Design review of a nanobody against ribonuclease VapC

The target is ribonuclease VapC from Thermodesulfobacteriota: MNVLIDTSAWIDFFRNTDGAAGDLVADLIRLDRAYLTGPVMAELLHGVRSKREATQLHSVFATIPVLEISQKDWIATGNTLHTLRKKGLTIPLTDVLIASVAIANNMPILTLDKHFRHLSAECIQIP

The starting nanobody, numbered sequentially along its chain rather than by an antibody scheme: QVQLVESGGGLVQAGDSLRLSCAASGRTNSLLVMAWFRQAPGKEREFVAAINLIDEKTYYADSVRGRFTISKDNAKNTVNLRMNSLKSEDTAIYYCAATNRYFSTKSKLRINFQYWGQGTQVTVSS

Structure prediction before any mutation:
Amino acid sequence: MNVLIDTSAWIDFFRNTDGAAGDLVADLIRLDRAYLTGPVMAELLHGVRSKREATQLHSVFATIPVLEISQKDWIATGNTLHTLRKKGLTIPLTDVLIASVAIANNMPILTLDKHFRHLSAECIQIP
Amino acid sequence: QVQLVESGGGLVQAGDSLRLSCAASGRTNSLLVMAWFRQAPGKEREFVAAINLIDEKTYYADSVRGRFTISKDNAKNTVNLRMNSLKSEDTAIYYCAATNRYFSTKSKLRINFQYWGQGTQVTVSS
């Protein structure tokens, strides 16, 4: 099972030694089943708190495969945002884009962000 | 959004072997654990075996350890239970179960299974 890992789960991995999401991230990396997207990479770099954390992050980026974002993914994102707006839901573009990429690649998402409950991508549940 | 269908149950004699299969369909990409439970008449449902779908580690109830083997067939999206050296005490309805909930191996596992099959009868005559 290949898994697209969202920013919130990566943060749990880097910053929370007893975090359930972070523990699963570690297992997925060890088994070569962890995947990144560009928006997640950008969000992680933006939120870096120290030089040590930046070094760890670049090590992860060097070894973890990155899913490309296609024109189809962008169109799907725009259509989903339009549908959500009609339902009165405000979901960040980046979350909708991540979900669109996951669906296109037939991957579940690992995330702690509740916004994904409103999206059609399959999610791994963290108790 | 996940359907589980068991097959392979039947009537066998003590000492025989039997193979159960569970086919999963629907939104299966987030499933983390599949398991077998059983329920004899008048008794509570009990755990039999489980497999972690990420690392393929297996877990067994003490009553079946060494006799039963759980395995995954990736090509068919199925989980199998091979039951050897069957005893009359193994007579039960066998249920397939699945969950998308993660529990760390570092903590005592309490796995709440969200998806259940209809069950298949296994009867072991002496």

Every structure and every effect on binding described here is a computed prediction, not a measurement.

The first mutant puts glutamine in place of Tyr102, in the binder's CDR3 loop, and is flagged for a possible affinity loss. Neither it nor the starting design can be placed reliably on the target, so contacts cannot explain the cost of trading an aromatic ring for a flexible amide. The starting design remains the parent sequence.

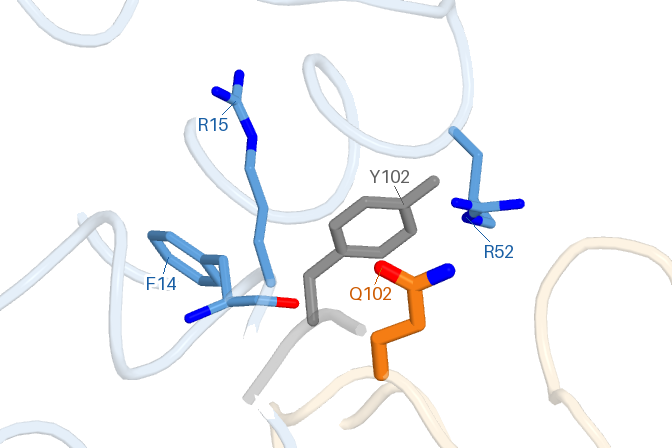
Glutamine (orange) in place of binder Tyr102 (gray), with the old binder laid onto the new pose and target Phe14, Arg15 and Arg52 in blue. Dashes in these pictures mark polar contacts in a single prediction; the text follows the consensus of the predictions, so the two can differ.

With lysine in place of Ser104, also in CDR3, the mutant likely ranks above the parent sequence as a binder. A well-defined complex now appears, in which Lys104 forms a salt bridge with target Asp23, donates a hydrogen bond to the backbone of target Asp18 and rests against target Ala20. Serine has neither the charge nor the reach of lysine, which plausibly anchors the loop on this acidic patch. The edit is carried forward.

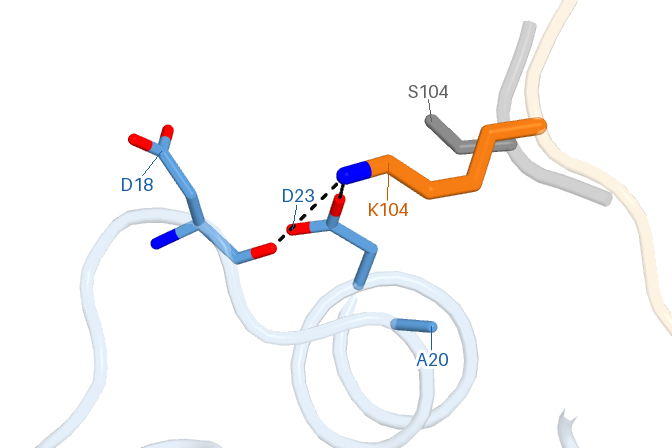
Lysine in place of binder Ser104, with target Asp18, Ala20 and Asp23.

Checked in silico, leucine in place of the binder's Tyr102 looks like a large downgrade. In the parent sequence, the tyrosine lies against target Ala20, Leu24 and Ile126, hydrogen bonds to target Asp27 and pairs its backbone with that of target Gln125. With leucine, the binder no longer has a dependable position. Hydrophobicity alone seems insufficient here, perhaps because a shorter, branched side chain cannot cover the same surface as a flat ring. Tyrosine stays.

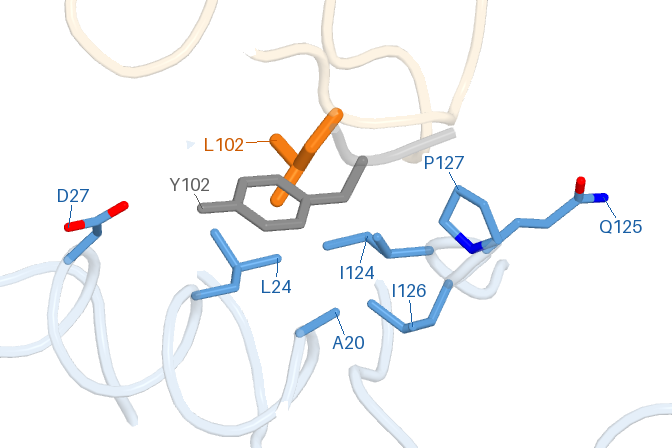
Leucine in place of binder Tyr102, laid onto the parent's pose, with target residues including Ala20, Leu24, Asp27 and Ile126.

Leucine in place of Asn29, in the binder's CDR1, is flagged for a possible affinity gain. Asparagine touches target Glu122 and hydrogen bonds to it through both side chain and backbone. Leucine gives up the side-chain bond, keeps the other contacts and adds packing against target Asn106. The broader packing may be worth more than a polar bond that competes with water. Leu29 joins the parent sequence.

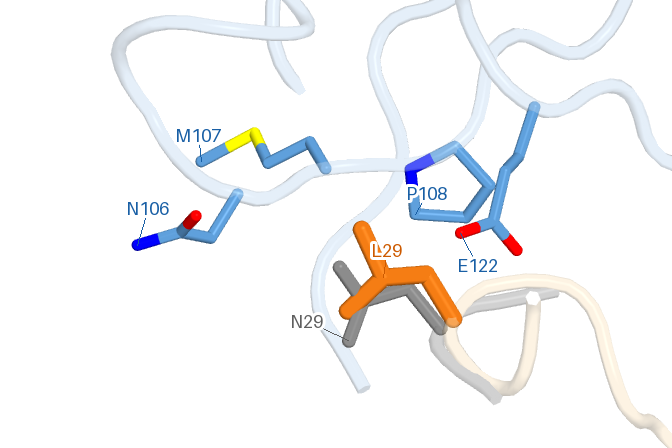
Leucine in place of binder Asn29, with target Asn106, Met107, Pro108 and Glu122.

With phenylalanine in place of Tyr102, the binder likely ranks alongside the parent sequence. Both rings meet target Ala20, Leu24 and Ile126, and both residues keep the backbone bond with target Gln125. The tyrosine shows no bond to target Asp27 in this parent, so removing its hydroxyl costs no contact. This suggests that the ring does most of the work. With nothing gained, Tyr102 is retained.

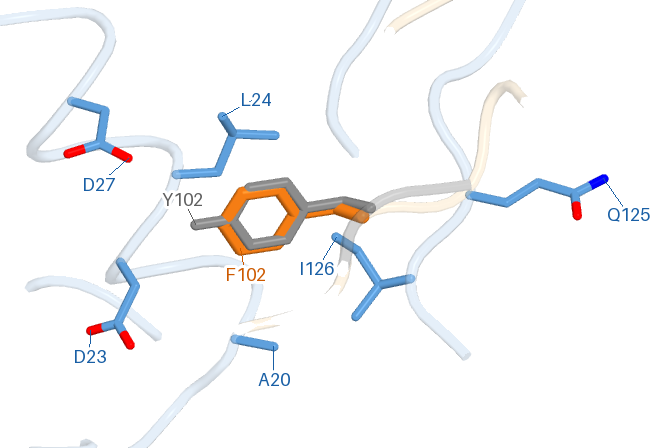
Phenylalanine in place of binder Tyr102, with target residues including Ala20, Leu24, Gln125 and Ile126.

In silico, methionine in place of the binder's Tyr102 looks like a major downgrade. The ring that covers target Ala20, Leu24 and Ile126 is gone, and the arrangement of the complex becomes uncertain. Methionine is long and nonpolar but flexible, so the result fits a need for a rigid aromatic surface. The edit is dropped.

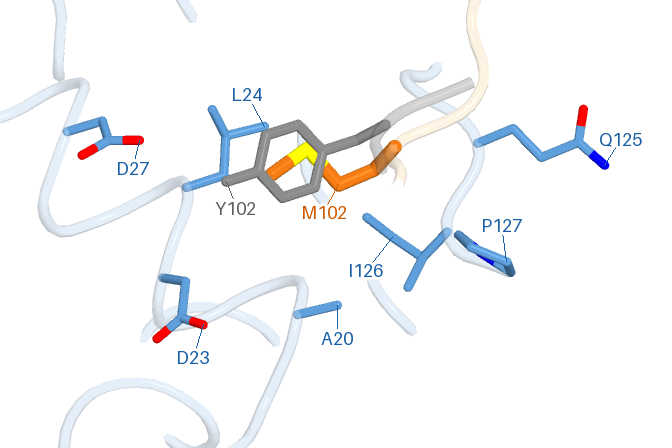
Methionine in place of binder Tyr102, with target residues including Ala20, Leu24, Asp27 and Ile126.

Leucine in place of Ile54, in the binder's CDR2, draws a flag for a possible affinity gain. Isoleucine contacts target Met1, whereas leucine settles against Leu28 and Leu31 on a target helix. Moving the branch point one carbon outward probably suits this nonpolar surface. Hydrogen bonds also appear elsewhere, from binder Tyr102 to target Asp27 and from binder Gln114 to target Gln125, so the benefit may not be wholly local. Leu54 is kept.

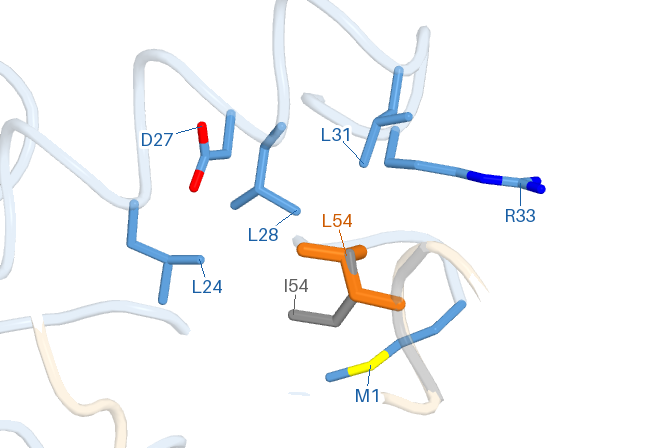
Leucine in place of binder Ile54, with target residues including Met1, Leu28, Leu31 and Arg33.

With serine in place of Thr28 in CDR1, the binder likely ranks below the parent sequence. Either residue bonds to target Glu122 through its own backbone, so the contacts do not account for the drop. Threonine's extra methyl group may help hold the loop in shape, and Thr28 remains.

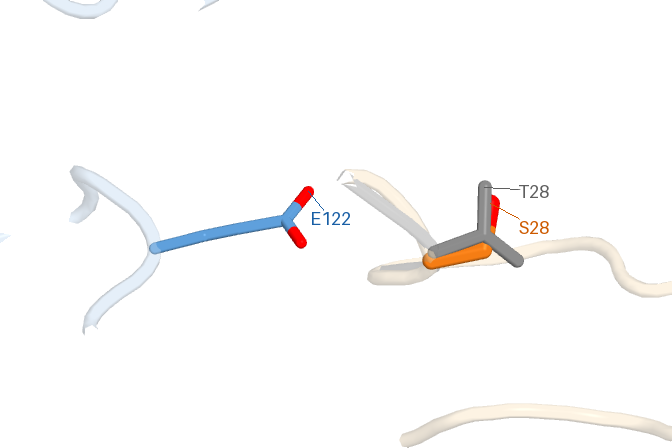
Serine in place of binder Thr28, with target Glu122.

Rechecked computationally on the parent sequence that now carries Leu54, methionine in place of the binder's Tyr102 again looks like a large downgrade. The tyrosine here has its nonpolar contacts, its backbone pairing with target Gln125 and its bond to target Asp27, while the mutant finds no convincing placement. The improved CDR2 apparently cannot make up for the missing ring, and the parent sequence stands.

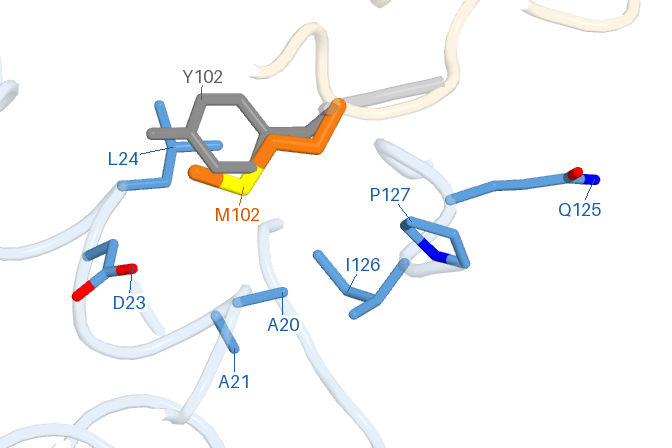
Methionine in place of binder Tyr102, with target residues including Ala20, Ala21, Leu24 and Ile126.

Asparagine in place of the binder's Thr28 is flagged for a possible large affinity loss. Threonine's only contact is its backbone bond to target Glu122, yet replacing it leaves the whole binding mode in doubt. Serine and asparagine both lack threonine's branch at the beta carbon, which is consistent with a role in loop shape, though the contacts do not show why asparagine fares so badly. Thr28 is kept.

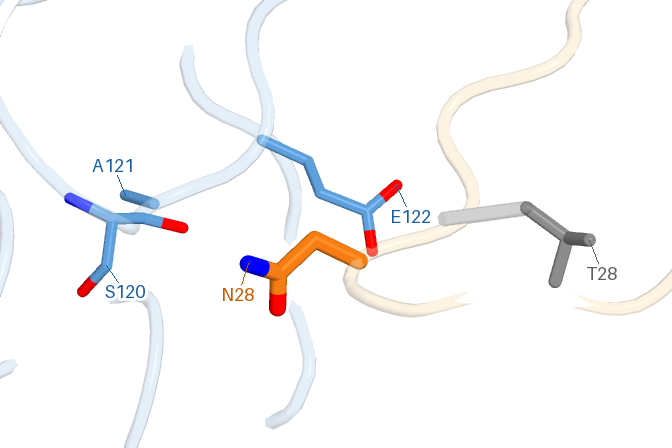
Asparagine in place of binder Thr28, laid onto the parent's pose, with target Ser120, Ala121 and Glu122.

With tyrosine in place of Phe113 in CDR3, the binder likely ranks above the parent sequence. Neither residue makes lasting contact with the target. Elsewhere, binder Lys104 regains packing against target Ala20, which is absent in this parent, and binder Tyr102 loses its bond to target Asp27. These shifts offer no clear explanation, although the added hydroxyl might act indirectly on how CDR3 sits. Tyr113 is carried forward.

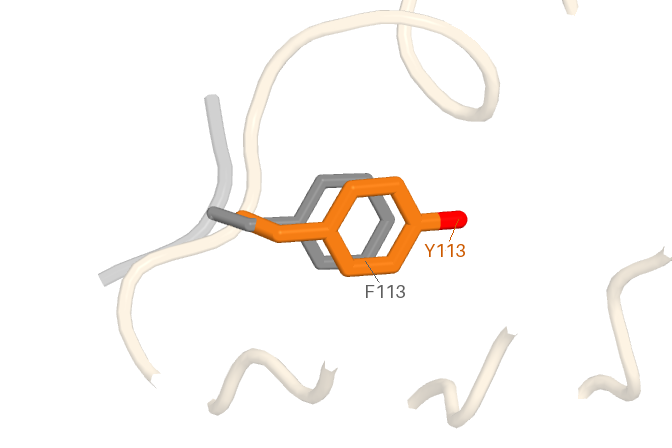
Tyrosine in place of binder Phe113, with no target residue near enough to be drawn.

Checked in silico, lysine in place of Ser30 in the binder's CDR1 looks like a severe downgrade. Serine nestles against target Glu122 and Ile124, with its backbone bonded to the glutamate. A positive charge might seem a natural partner for that acid, but the mutant cannot be positioned with any certainty. A likely reason is that the site has too little room for lysine. Ser30 stays.

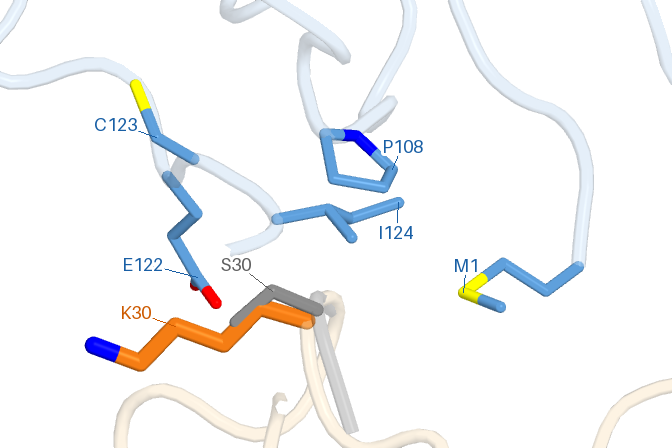
Lysine in place of binder Ser30, with target residues including Pro108, Glu122 and Ile124.

Arginine in place of the binder's Leu29 is flagged for a possible affinity loss. In this parent, leucine lies against target Asn106, Pro108 and Glu122. Arginine keeps the backbone bond to Glu122, still touches that residue and Asn106, and adds a hydrogen bond to Asn106, but it loses Pro108. The new polar bond seems not to repay the lost nonpolar contact, and the edit is set aside.

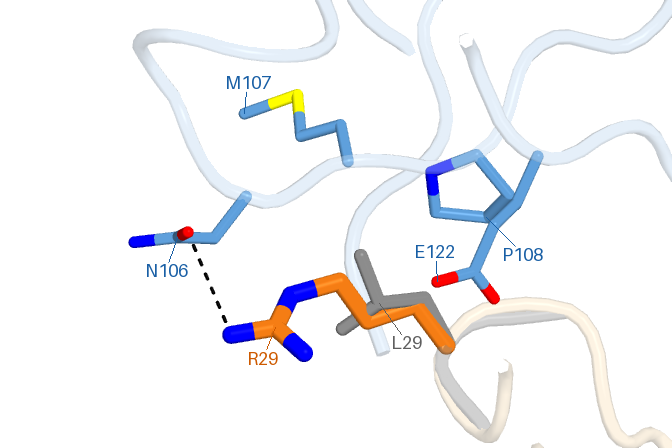
Arginine in place of binder Leu29, with target Asn106, Met107, Pro108 and Glu122.

With tyrosine in place of its own Leu31 in CDR1, the binder likely ranks below the parent sequence. Both side chains only graze target Met1, so the contacts leave the loss unexplained. The bulkier ring may disturb the loop itself. Leucine is retained.

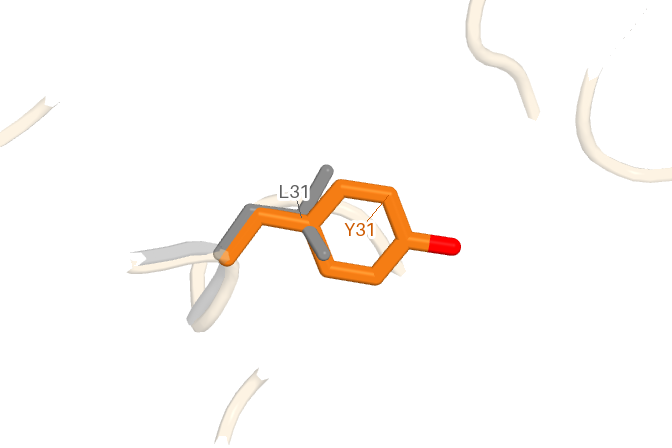
Tyrosine in place of binder Leu31, with no target residue close enough to be shown.

By computation, tyrosine in place of the binder's Leu29 looks like a downgrade. Like arginine, it preserves the contacts with target Glu122 and Asn106, gains a hydrogen bond to Asn106 and gives up target Pro108. Two quite different side chains thus make the same trade with the same result, which suggests that leucine's fit against the proline matters. Leu29 stays.

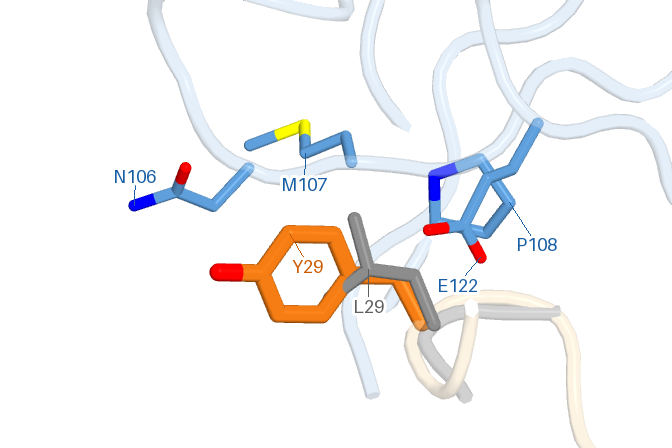
Tyrosine in place of binder Leu29, with target Asn106, Met107, Pro108 and Glu122.

The best design carries Leu29, Leu54, Lys104 and Tyr113: QVQLVESGGGLVQAGDSLRLSCAASGRTLSLLVMAWFRQAPGKEREFVAAINLLDEKTYYADSVRGRFTISKDNAKNTVNLRMNSLKSEDTAIYYCAATNRYFKTKSKLRINYQYWGQGTQVTVSS

It is predicted to be a far better binder than the starting nanobody, and its interface is modelled with confidence.

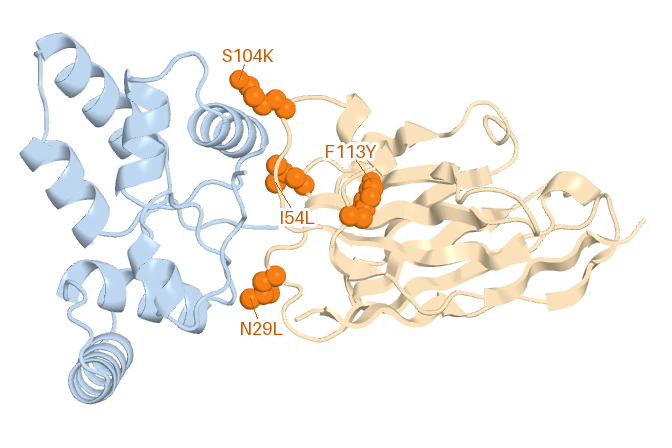
The whole final complex, with the target in pale blue, the binder in pale orange and the side chains that differ from the start as orange spheres.

The predictions favor a binder that engages this target with all three loops. In CDR3, position 102 needs an aromatic ring over target Ala20, Leu24 and Ile126. Tyrosine and phenylalanine both serve, and the bond to target Asp27 appears dispensable. Position 104 favors lysine, whose long, positively charged side chain reaches target Asp23 and the backbone of Asp18. Around them, binder Asn100 and Tyr102 pair backbones with target Gln125, while binder Arg101 and Phe103 lean on target Pro127.

In CDR1, the backbones of binder residues 28 to 30 all bond to target Glu122, and the favored side chains are threonine at 28, leucine at 29 and a small serine at 30. Binder Arg27 bonds to the backbone of target Ser120 and Ala121, and binder Leu32 meets target Met1 and Ile124, though no mutant tests either position. In CDR2, leucine at 54 fits against target Leu28, Leu31 and Arg33. Away from the contact surface, tyrosine is preferred to phenylalanine at binder position 113.

The predictions argue against a non-aromatic residue at binder position 102, lysine at 30, serine or asparagine at 28, and tyrosine at 31. They also disfavor larger polar side chains at 29, which gain a hydrogen bond at the expense of packing against target Pro108.